Interviewer: A glutamate sits among lysines and hydrophobic side chains on the last helix of our target, a sugar ABC transporter permease from Cyanobacteriota, or possibly one domain of it.

The target sequence is: MFTASTVRLTIALVDSELDDEEKDQAVRQLLTEFQELDEVERAERVLDPAPPEGNKALGGFLVNLLLLEVNQANIKRLFGFVGDRLSGKPIELEVEANGKKLKVKASSQEELAAAIKAAQEFVAV

The starting nanobody is: QWQLVESGGGLVQAGGSLRLSCTASGFTIGDNAVGWYRQTAGNEREWVAFILTAGITNYADSVKGRFTISRDNAKNTVYLQMNSLKPEDTAVYYCAAVNFDIDVLSWGQGTPVTVSS

The two are predicted to dock like this:
């Protein structure tokens, strides 16, 4: 019996020029897009364990985070999609696979390409 | 044909140091992510460290602070510097490189390390 390997990818929008409402809207749009991809087994937002009282997002989610679970066989195609879709946006990626974690940051198109390449290498090594 | 050859293993007293080498032939090691792994008899291989093409490194918790992975592109070689060795570090050590064209790890033959009390 073989168990399929699952890669967990956390995408954080870290654009300081977006306010919380703008980040919330962007993550909701991305969530919908990722949920429609065959490559993605699960896409969800992350609940805020201590939501701020004065600034209420519906449901109490962390406004800038998206969590994806992807079968390892699909992860290369998903990283290609992420690189294309998030090109030029300041983001952080955290990848967890095979008992290992990688965290990389990207503030430019060049940095995003490098981060995606590092993530692809990471899941293979 | 991609080949990797590990060397530098041997017998060492606890608290000692060894440097393992992983030399590539048939490809440029600096163009590929490389990992070090270790295995004791009857157990699965355990990941130890990796170095990515951009130079990003990471380590298993059991070796963090004691082992250092590095790369010398001029010698087409990746190293694992192992300091403060413990008897539980005794294993056969393997390097592996990721061939991104076919998404397959290419393994070396292994180099045995024995750490005595």
């Amino acid at each position: 019996m073989f168990t399929a390997s699952t890669v967990r990818l956390t995408i954080a929008l870290v654009d300081s020029e977006l306010d919380d409402e703008e980040k919330d809207q962007a993550v909701r749009q991305l969530l919908t897009e990722f949920q429609e991809l065959d490559e993605v087994e699960r896409a969800e937002r992350v609940l805020d364990p201590a939501p701020p009282e004065g600034n209420k997002a519906l449901g109490g989610f962390l406004v800038n985070l998206l969590l994806l679970e992807v079968n390892q066989a699909n992860i290369k195609r998903l990283f290609g999609f992420v690189g294309d879709r998030l090109s030029g946006k300041p983001i952080e990626l955290e990848v967890e696979a095979n008992g290992k974690k990688l965290k990389v940051k990207a503030s430019s198109q060049e940095e995003l390409a490098a981060a995606i390449k590092a993530a692809q290498e990471f899941v293979a090594v | 044909q991609w080949q990797l050859v590990e060397s530098g293993g041997g017998l060492v007293q606890a608290g000692g140091s060894l440097r393992l080498s992983c030399t590539a032939s048939g490809f440029t090691i600096g163009d590929n992510a490389v990992g070090w792994y270790r295995q004791t008899a009857g157990n699965e291989r355990e990941w130890v460290a990796f170095i990515l093409t951009a130079g990003i490194t990471n380590y298993a918790d059991s070796v963090k602070g004691r082992f250092t992975i590095s790369r010398d592109n001029a010698k087409n070689t990746v190293y694992l510097q192992m300091n403060s060795l413990k008897p539980e570090d005794t294993a056969v050590y393997y390097c592996a490189a990721v061939n991104f064209d076919i998404d397959v790890l290419s393994w070396g033959q292994g180099t045995p390390v024995t750490v005595s009390s």

How do they meet?

Designer: That glutamate is target E121. Numbering sequentially along each chain, the binder's CDR2 hydrogen-bonds to it through T53, while binder F50 and L52 cover the neighbouring target F122. CDR3 lies against the same helix and reaches target K76. All structures and outcomes here are computed, and none has been checked by experiment.

Interviewer: We'll call the best design so far the reference. What does F50I do in the binder's CDR2?

Designer: Predicted affinity is lower. The phenylalanine rests against target K100, F122 and V125, whereas the isoleucine design has no reliable placement. A shorter, branched side chain probably cannot span that patch as a flat ring does.

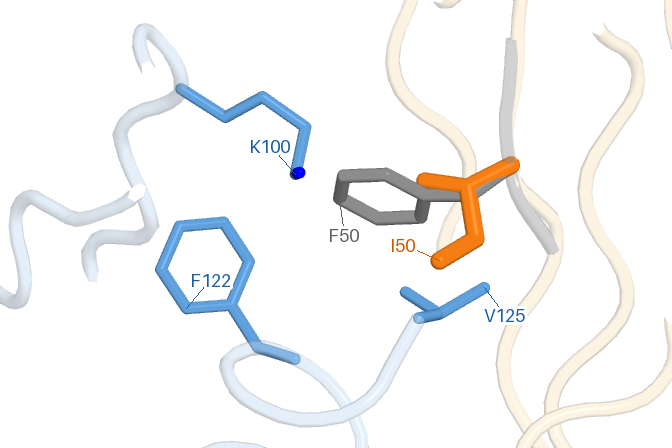
Binder F50I is overlaid on the reference pose near target K100, F122 and V125, with the old side chain gray, the new one orange and target residues blue. The close-ups each come from a single predicted structure, whose polar contacts are dashed; only those that persist from model to model count as bonds in the text.

Interviewer: And F100V, in CDR3?

Designer: Predicted binding is greatly improved, and this becomes the reference. Valine keeps the ring's contacts with target Q120 and E121, and its backbone gains a hydrogen bond to target K76. Binder D101 also gains a salt bridge to target K117, although binder V98 loses touch with target V125. The smaller side chain may let the loop settle within reach of both lysines.

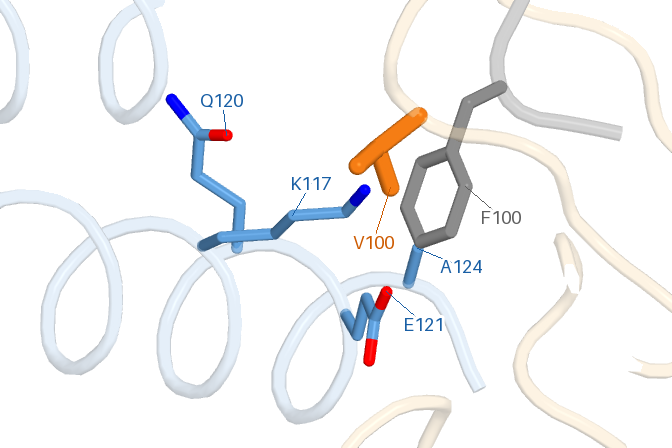
Binder F100V is shown with target K117, Q120, E121 and A124.

Interviewer: With V100 carried forward, what about T53E in CDR2?

Designer: Predicted affinity is much lower. Threonine touches target E121 and hydrogen-bonds to it through both backbone and side chain. With glutamate, no dependable pose emerges, plausibly because a hydroxyl donor gives way to a negative charge facing another.

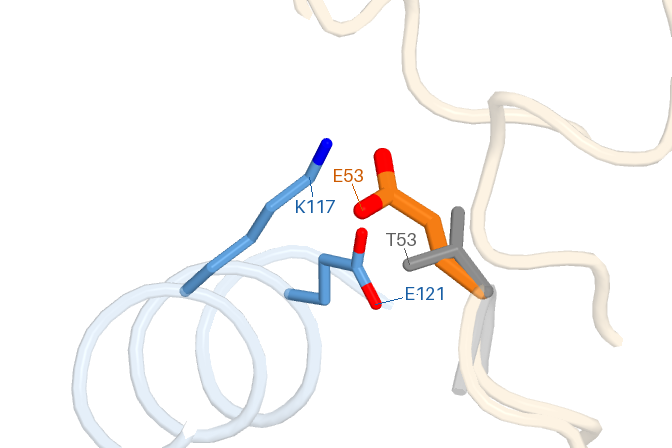
Binder T53E is overlaid on the reference pose beside target K117 and E121.

Interviewer: How does the shorter acid, T53D, compare?

Designer: It too sharply reduces predicted binding, and the complex is uncertain. Aspartate is nearer threonine's size, but its charged carboxylate cannot donate a hydrogen bond to target E121 and would likely repel it.

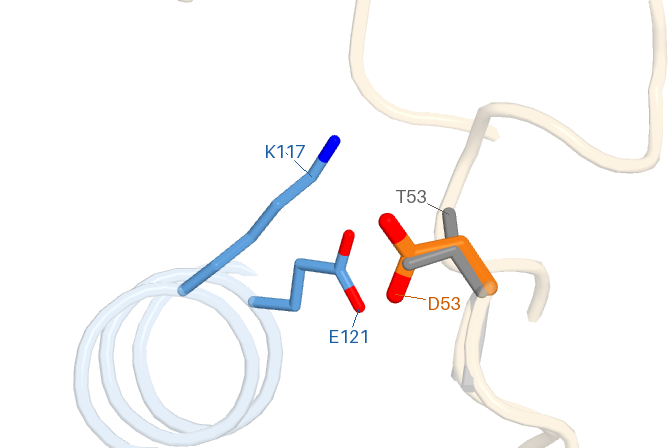
Binder T53D is laid onto the reference pose near target K117 and E121.

Interviewer: What happens with D101P in CDR3?

Designer: Predicted binding is reduced. The salt bridge to target K117 goes, and proline makes no lasting contact in its place. Binder V100 also loses its backbone bond to target K76, while binder V98 regains target V125. Proline restricts the backbone, so it may reshape the loop as well as remove a charge.

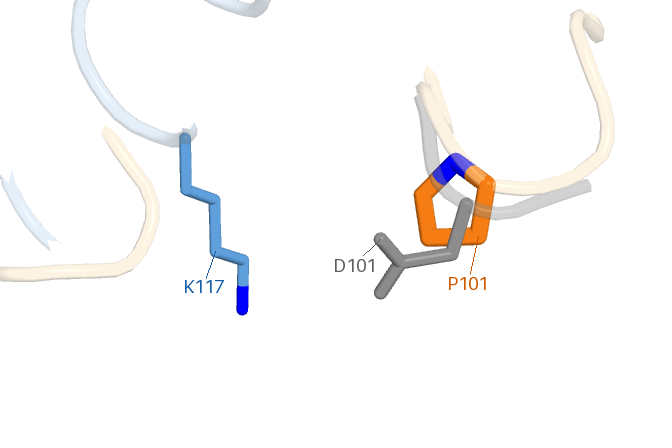
Binder D101P is shown beside target K117.

Interviewer: Further along that loop, V104T?

Designer: That design has far lower predicted affinity. Neither valine nor threonine holds a contact with the target here, yet binder D101 loses its bridge to target K117, and binder V98 returns to target V125. The effect looks indirect. Swapping a methyl for a hydroxyl might disturb the packing that supports CDR3, but the contacts don't establish that.

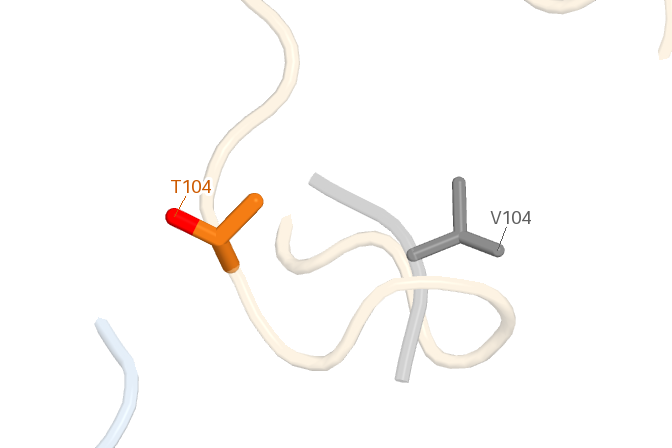
Binder V104T is shown with the old binder laid onto the new pose and no target residue close enough to draw.

Interviewer: Back in CDR2, how does L52N fare?

Designer: Predicted binding is strongly reduced. Leucine lies across target A118, E121 and F122, on one face of the helix, and the asparagine design cannot be placed with confidence. A polar amide is probably a poor cover for that largely nonpolar surface.

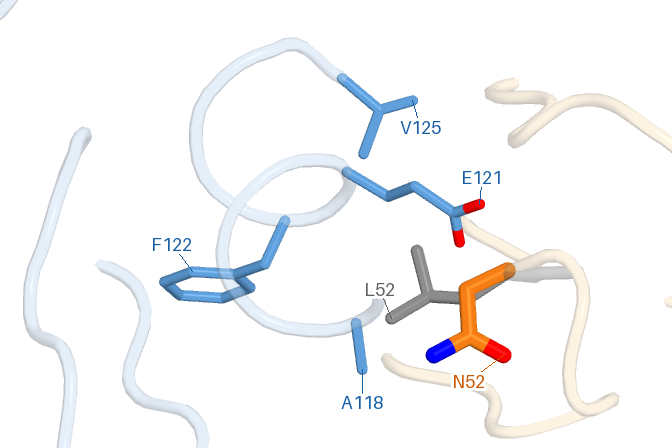
Binder L52N is overlaid on the reference pose among target A118, E121, F122 and V125.

Interviewer: What about a positive charge in that loop, T53K?

Designer: Predicted affinity is far lower. Threonine's paired hydrogen bonds to target E121 give way to no trustworthy pose. Since both charges fare badly here, repulsion cannot be the whole explanation. I infer that the position suits a small side chain with a donor close to the backbone.

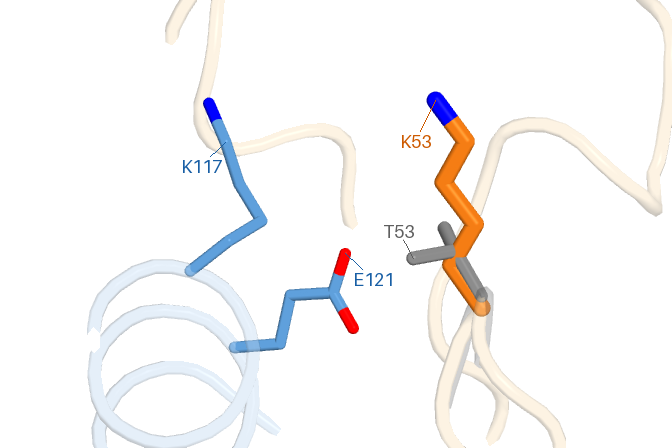
Binder T53K appears with target K117 and E121.

Interviewer: And I56N, also in CDR2?

Designer: This mutation greatly reduces predicted binding. In the reference, isoleucine leans on target L102, in a strand beside the helix. With asparagine the binding geometry is unresolved, which suggests that hydrophobic contact with the strand matters too.

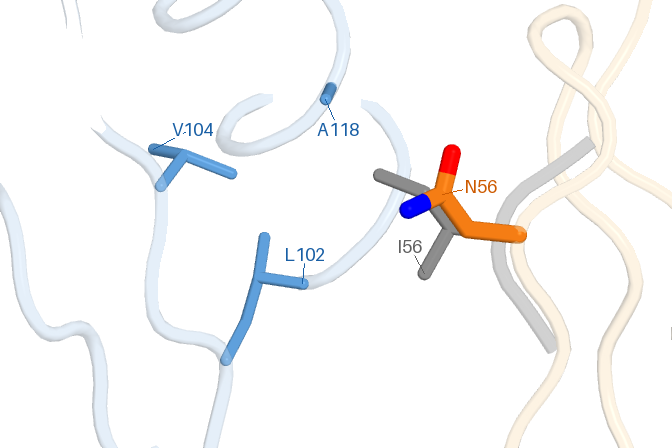
Binder I56N is laid onto the reference pose near target L102, V104 and A118.

Interviewer: What does lengthening a CDR3 acid with D101E do?

Designer: Predicted binding is essentially unchanged, so the reference keeps aspartate. Both acids form the salt bridge with target K117. Lysine is long and flexible, and can presumably accommodate the extra methylene.

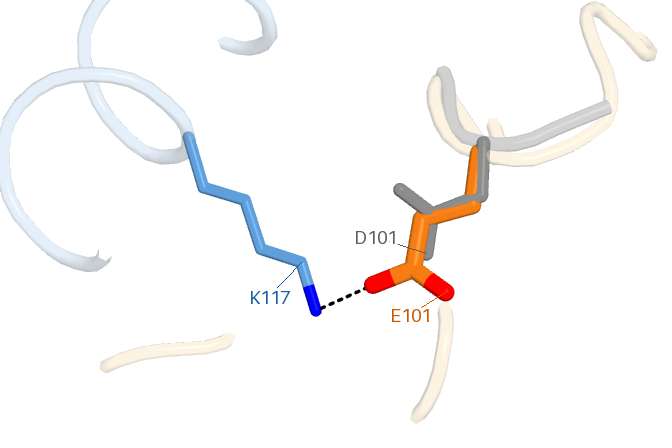
Binder D101E is drawn next to target K117.

Interviewer: Two residues along, what about D103W?

Designer: Predicted affinity is much lower. Aspartate pairs with target K76, while the tryptophan design finds no convincing arrangement. The mutation removes a charge and adds a bulky ring, and either could be responsible.

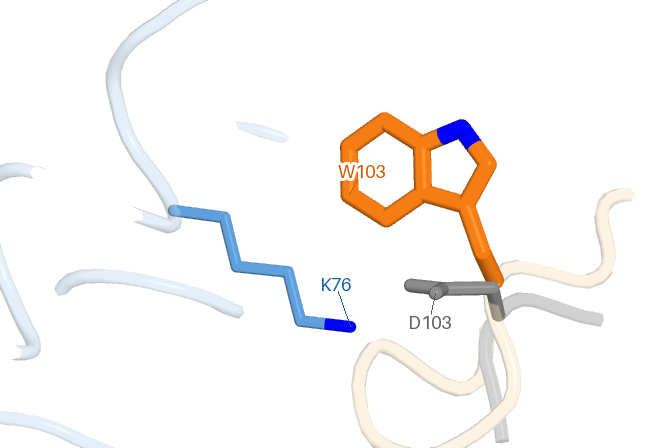
Binder D103W is shown with target K76.

Interviewer: How does CDR2 respond to I56P?

Designer: With a large reduction in predicted binding. Isoleucine's contact with target L102 is replaced by an uncertain pose. Proline is nonpolar, but it reaches less far and constrains the backbone. Taken with asparagine, it suggests a need for a hydrophobic side chain that extends to the strand.

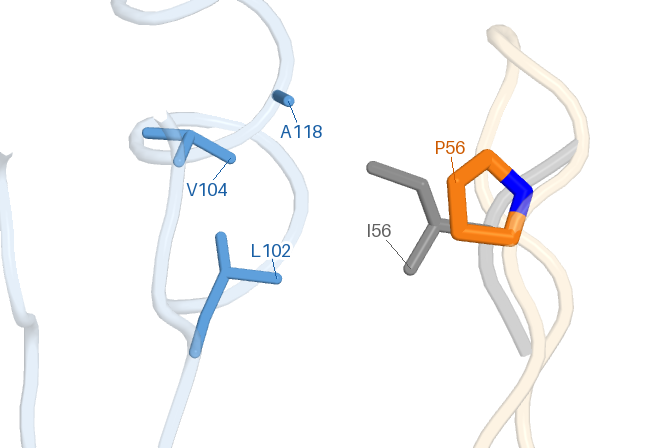
Binder I56P is overlaid on the reference pose beside target L102, V104 and A118.

Interviewer: And exchanging isomers there in CDR2, with L52I?

Designer: Predicted affinity is far lower. Leucine fits against target A118, E121 and F122, but isoleucine yields no well-defined complex. Hydrophobicity alone seems insufficient, since branching nearer the backbone may spoil the fit to the helix.

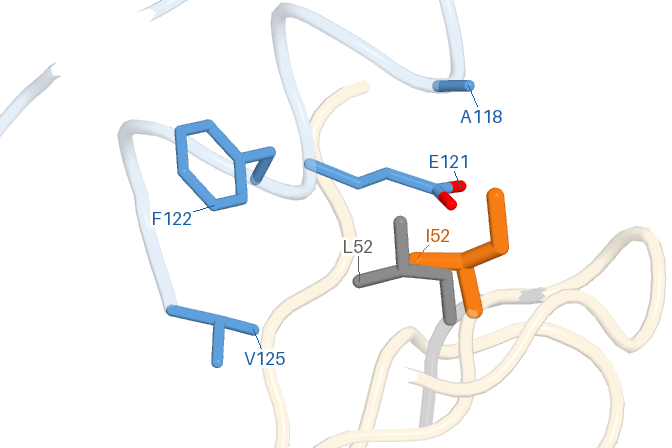
Binder L52I appears among target A118, E121, F122 and V125.

Interviewer: What about V100I in CDR3?

Designer: Predicted affinity is about the same, and valine stays. Isoleucine retains the backbone bond to target K76 and the packing against Q120 and E121. It also touches target K117, with no evident benefit. Either branched aliphatic residue appears to suit this spot better than the original ring.

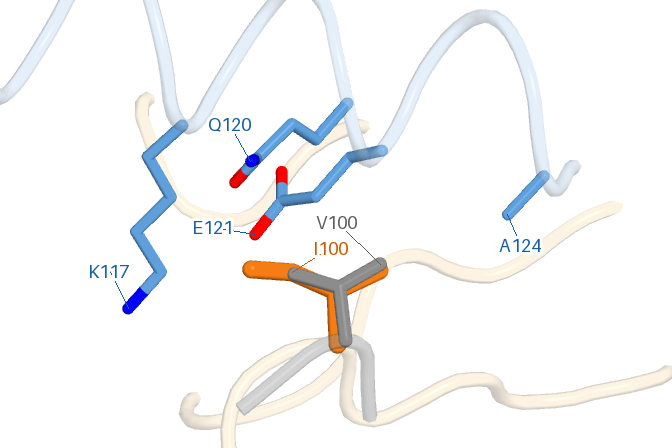
Binder V100I is drawn with target K117, Q120, E121 and A124.

Interviewer: What comes of F50Y in CDR2?

Designer: Predicted affinity is higher, making this the reference. Tyrosine meets the same target residues as phenylalanine, K100, F122 and V125, which fits a preference for a ring here. No new hydrogen bond appears for its hydroxyl, so the contacts leave the gain unexplained.

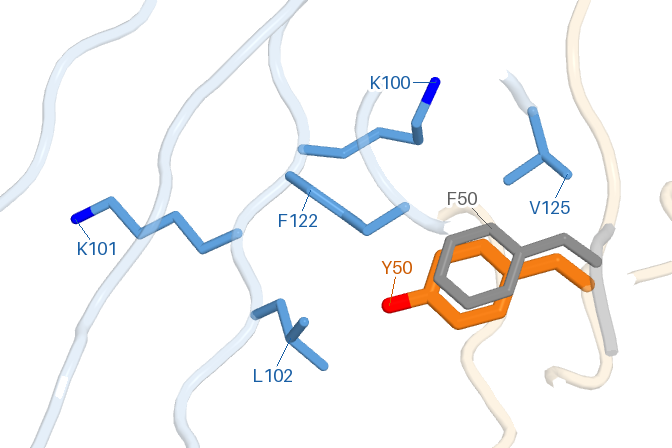
Binder F50Y is shown among target K100, K101, L102, F122 and V125.

Interviewer: With binder Y50 and V100 in place, what does N58I do at the end of CDR2?

Designer: Predicted binding is heavily reduced. Asparagine only grazes target K101 in the reference. Isoleucine instead contacts target F122, and binder Y50 and L52 both lose their hold on that ring. The new hydrophobic contact seems to displace more useful ones.

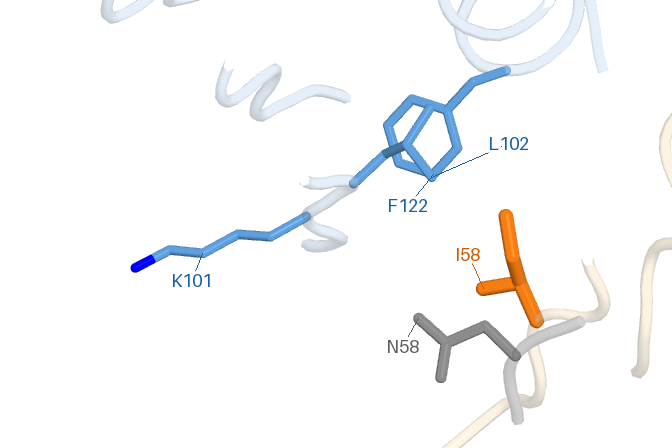
Binder N58I appears with target K101, L102 and F122.

Interviewer: And N58D at the same position?

Designer: Predicted binding is improved, and this design becomes the reference. Like asparagine, aspartate only brushes target K101. Its negative charge may be attracted to the lysines on that strand, but that is an inference, as no salt bridge appears.

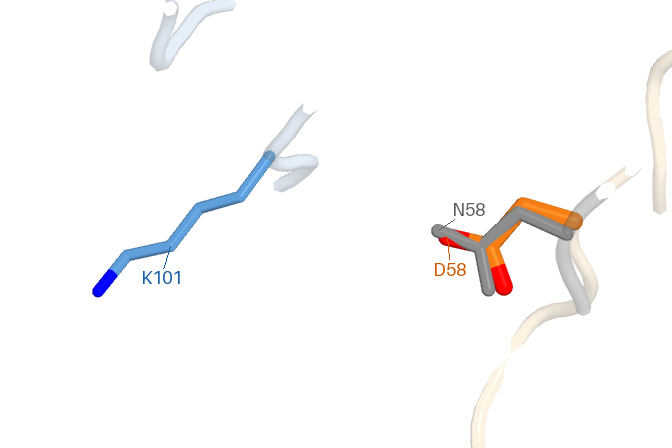
Binder N58D is drawn beside target K101.

Interviewer: Which design ranks highest overall?

Designer: The one combining F50Y, N58D and F100V. Its predicted affinity is much higher than the starting design's, with moderate confidence in the modelled interface.

Its sequence is: QWQLVESGGGLVQAGGSLRLSCTASGFTIGDNAVGWYRQTAGNEREWVAYILTAGITDYADSVKGRFTISRDNAKNTVYLQMNSLKPEDTAVYYCAAVNVDIDVLSWGQGTPVTVSS

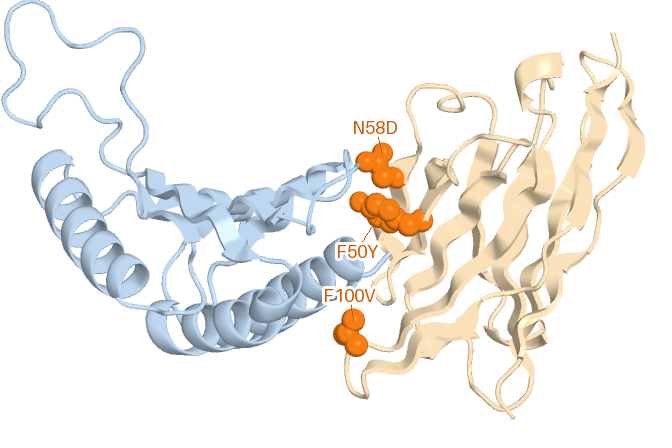
The whole final complex shows the target in pale blue and the binder in pale orange, with the side chains from F50Y, N58D and F100V as orange spheres.

Interviewer: So what does this target want from a binder?

Designer: The predictions favor a closely fitted CDR2 around target E121 and F122. On the binder, that means an aromatic ring at 50, preferably tyrosine, leucine at 52, and threonine at 53 to hydrogen-bond with the glutamate. Isoleucine is preferred at 56 and aspartate at 58, both near the target's strand. Framework Y37 and W47 add contacts with target V125 and K100 respectively, though no mutation tests them.

In CDR3, they favor valine or isoleucine at 100, either acid at 101 for target K117, and aspartate at 103 for target K76. Binder V104 is worth keeping despite its lack of a stable target contact.

They weigh against a charge of either sign at binder 53, the polar replacements at 52, 56 and 104, proline at 56 or 101, and large rings at 100 or 103. Isoleucine at 50, 52 or 58 also lowers predicted affinity, so a hydrophobic side chain seems to help here only where its shape fits.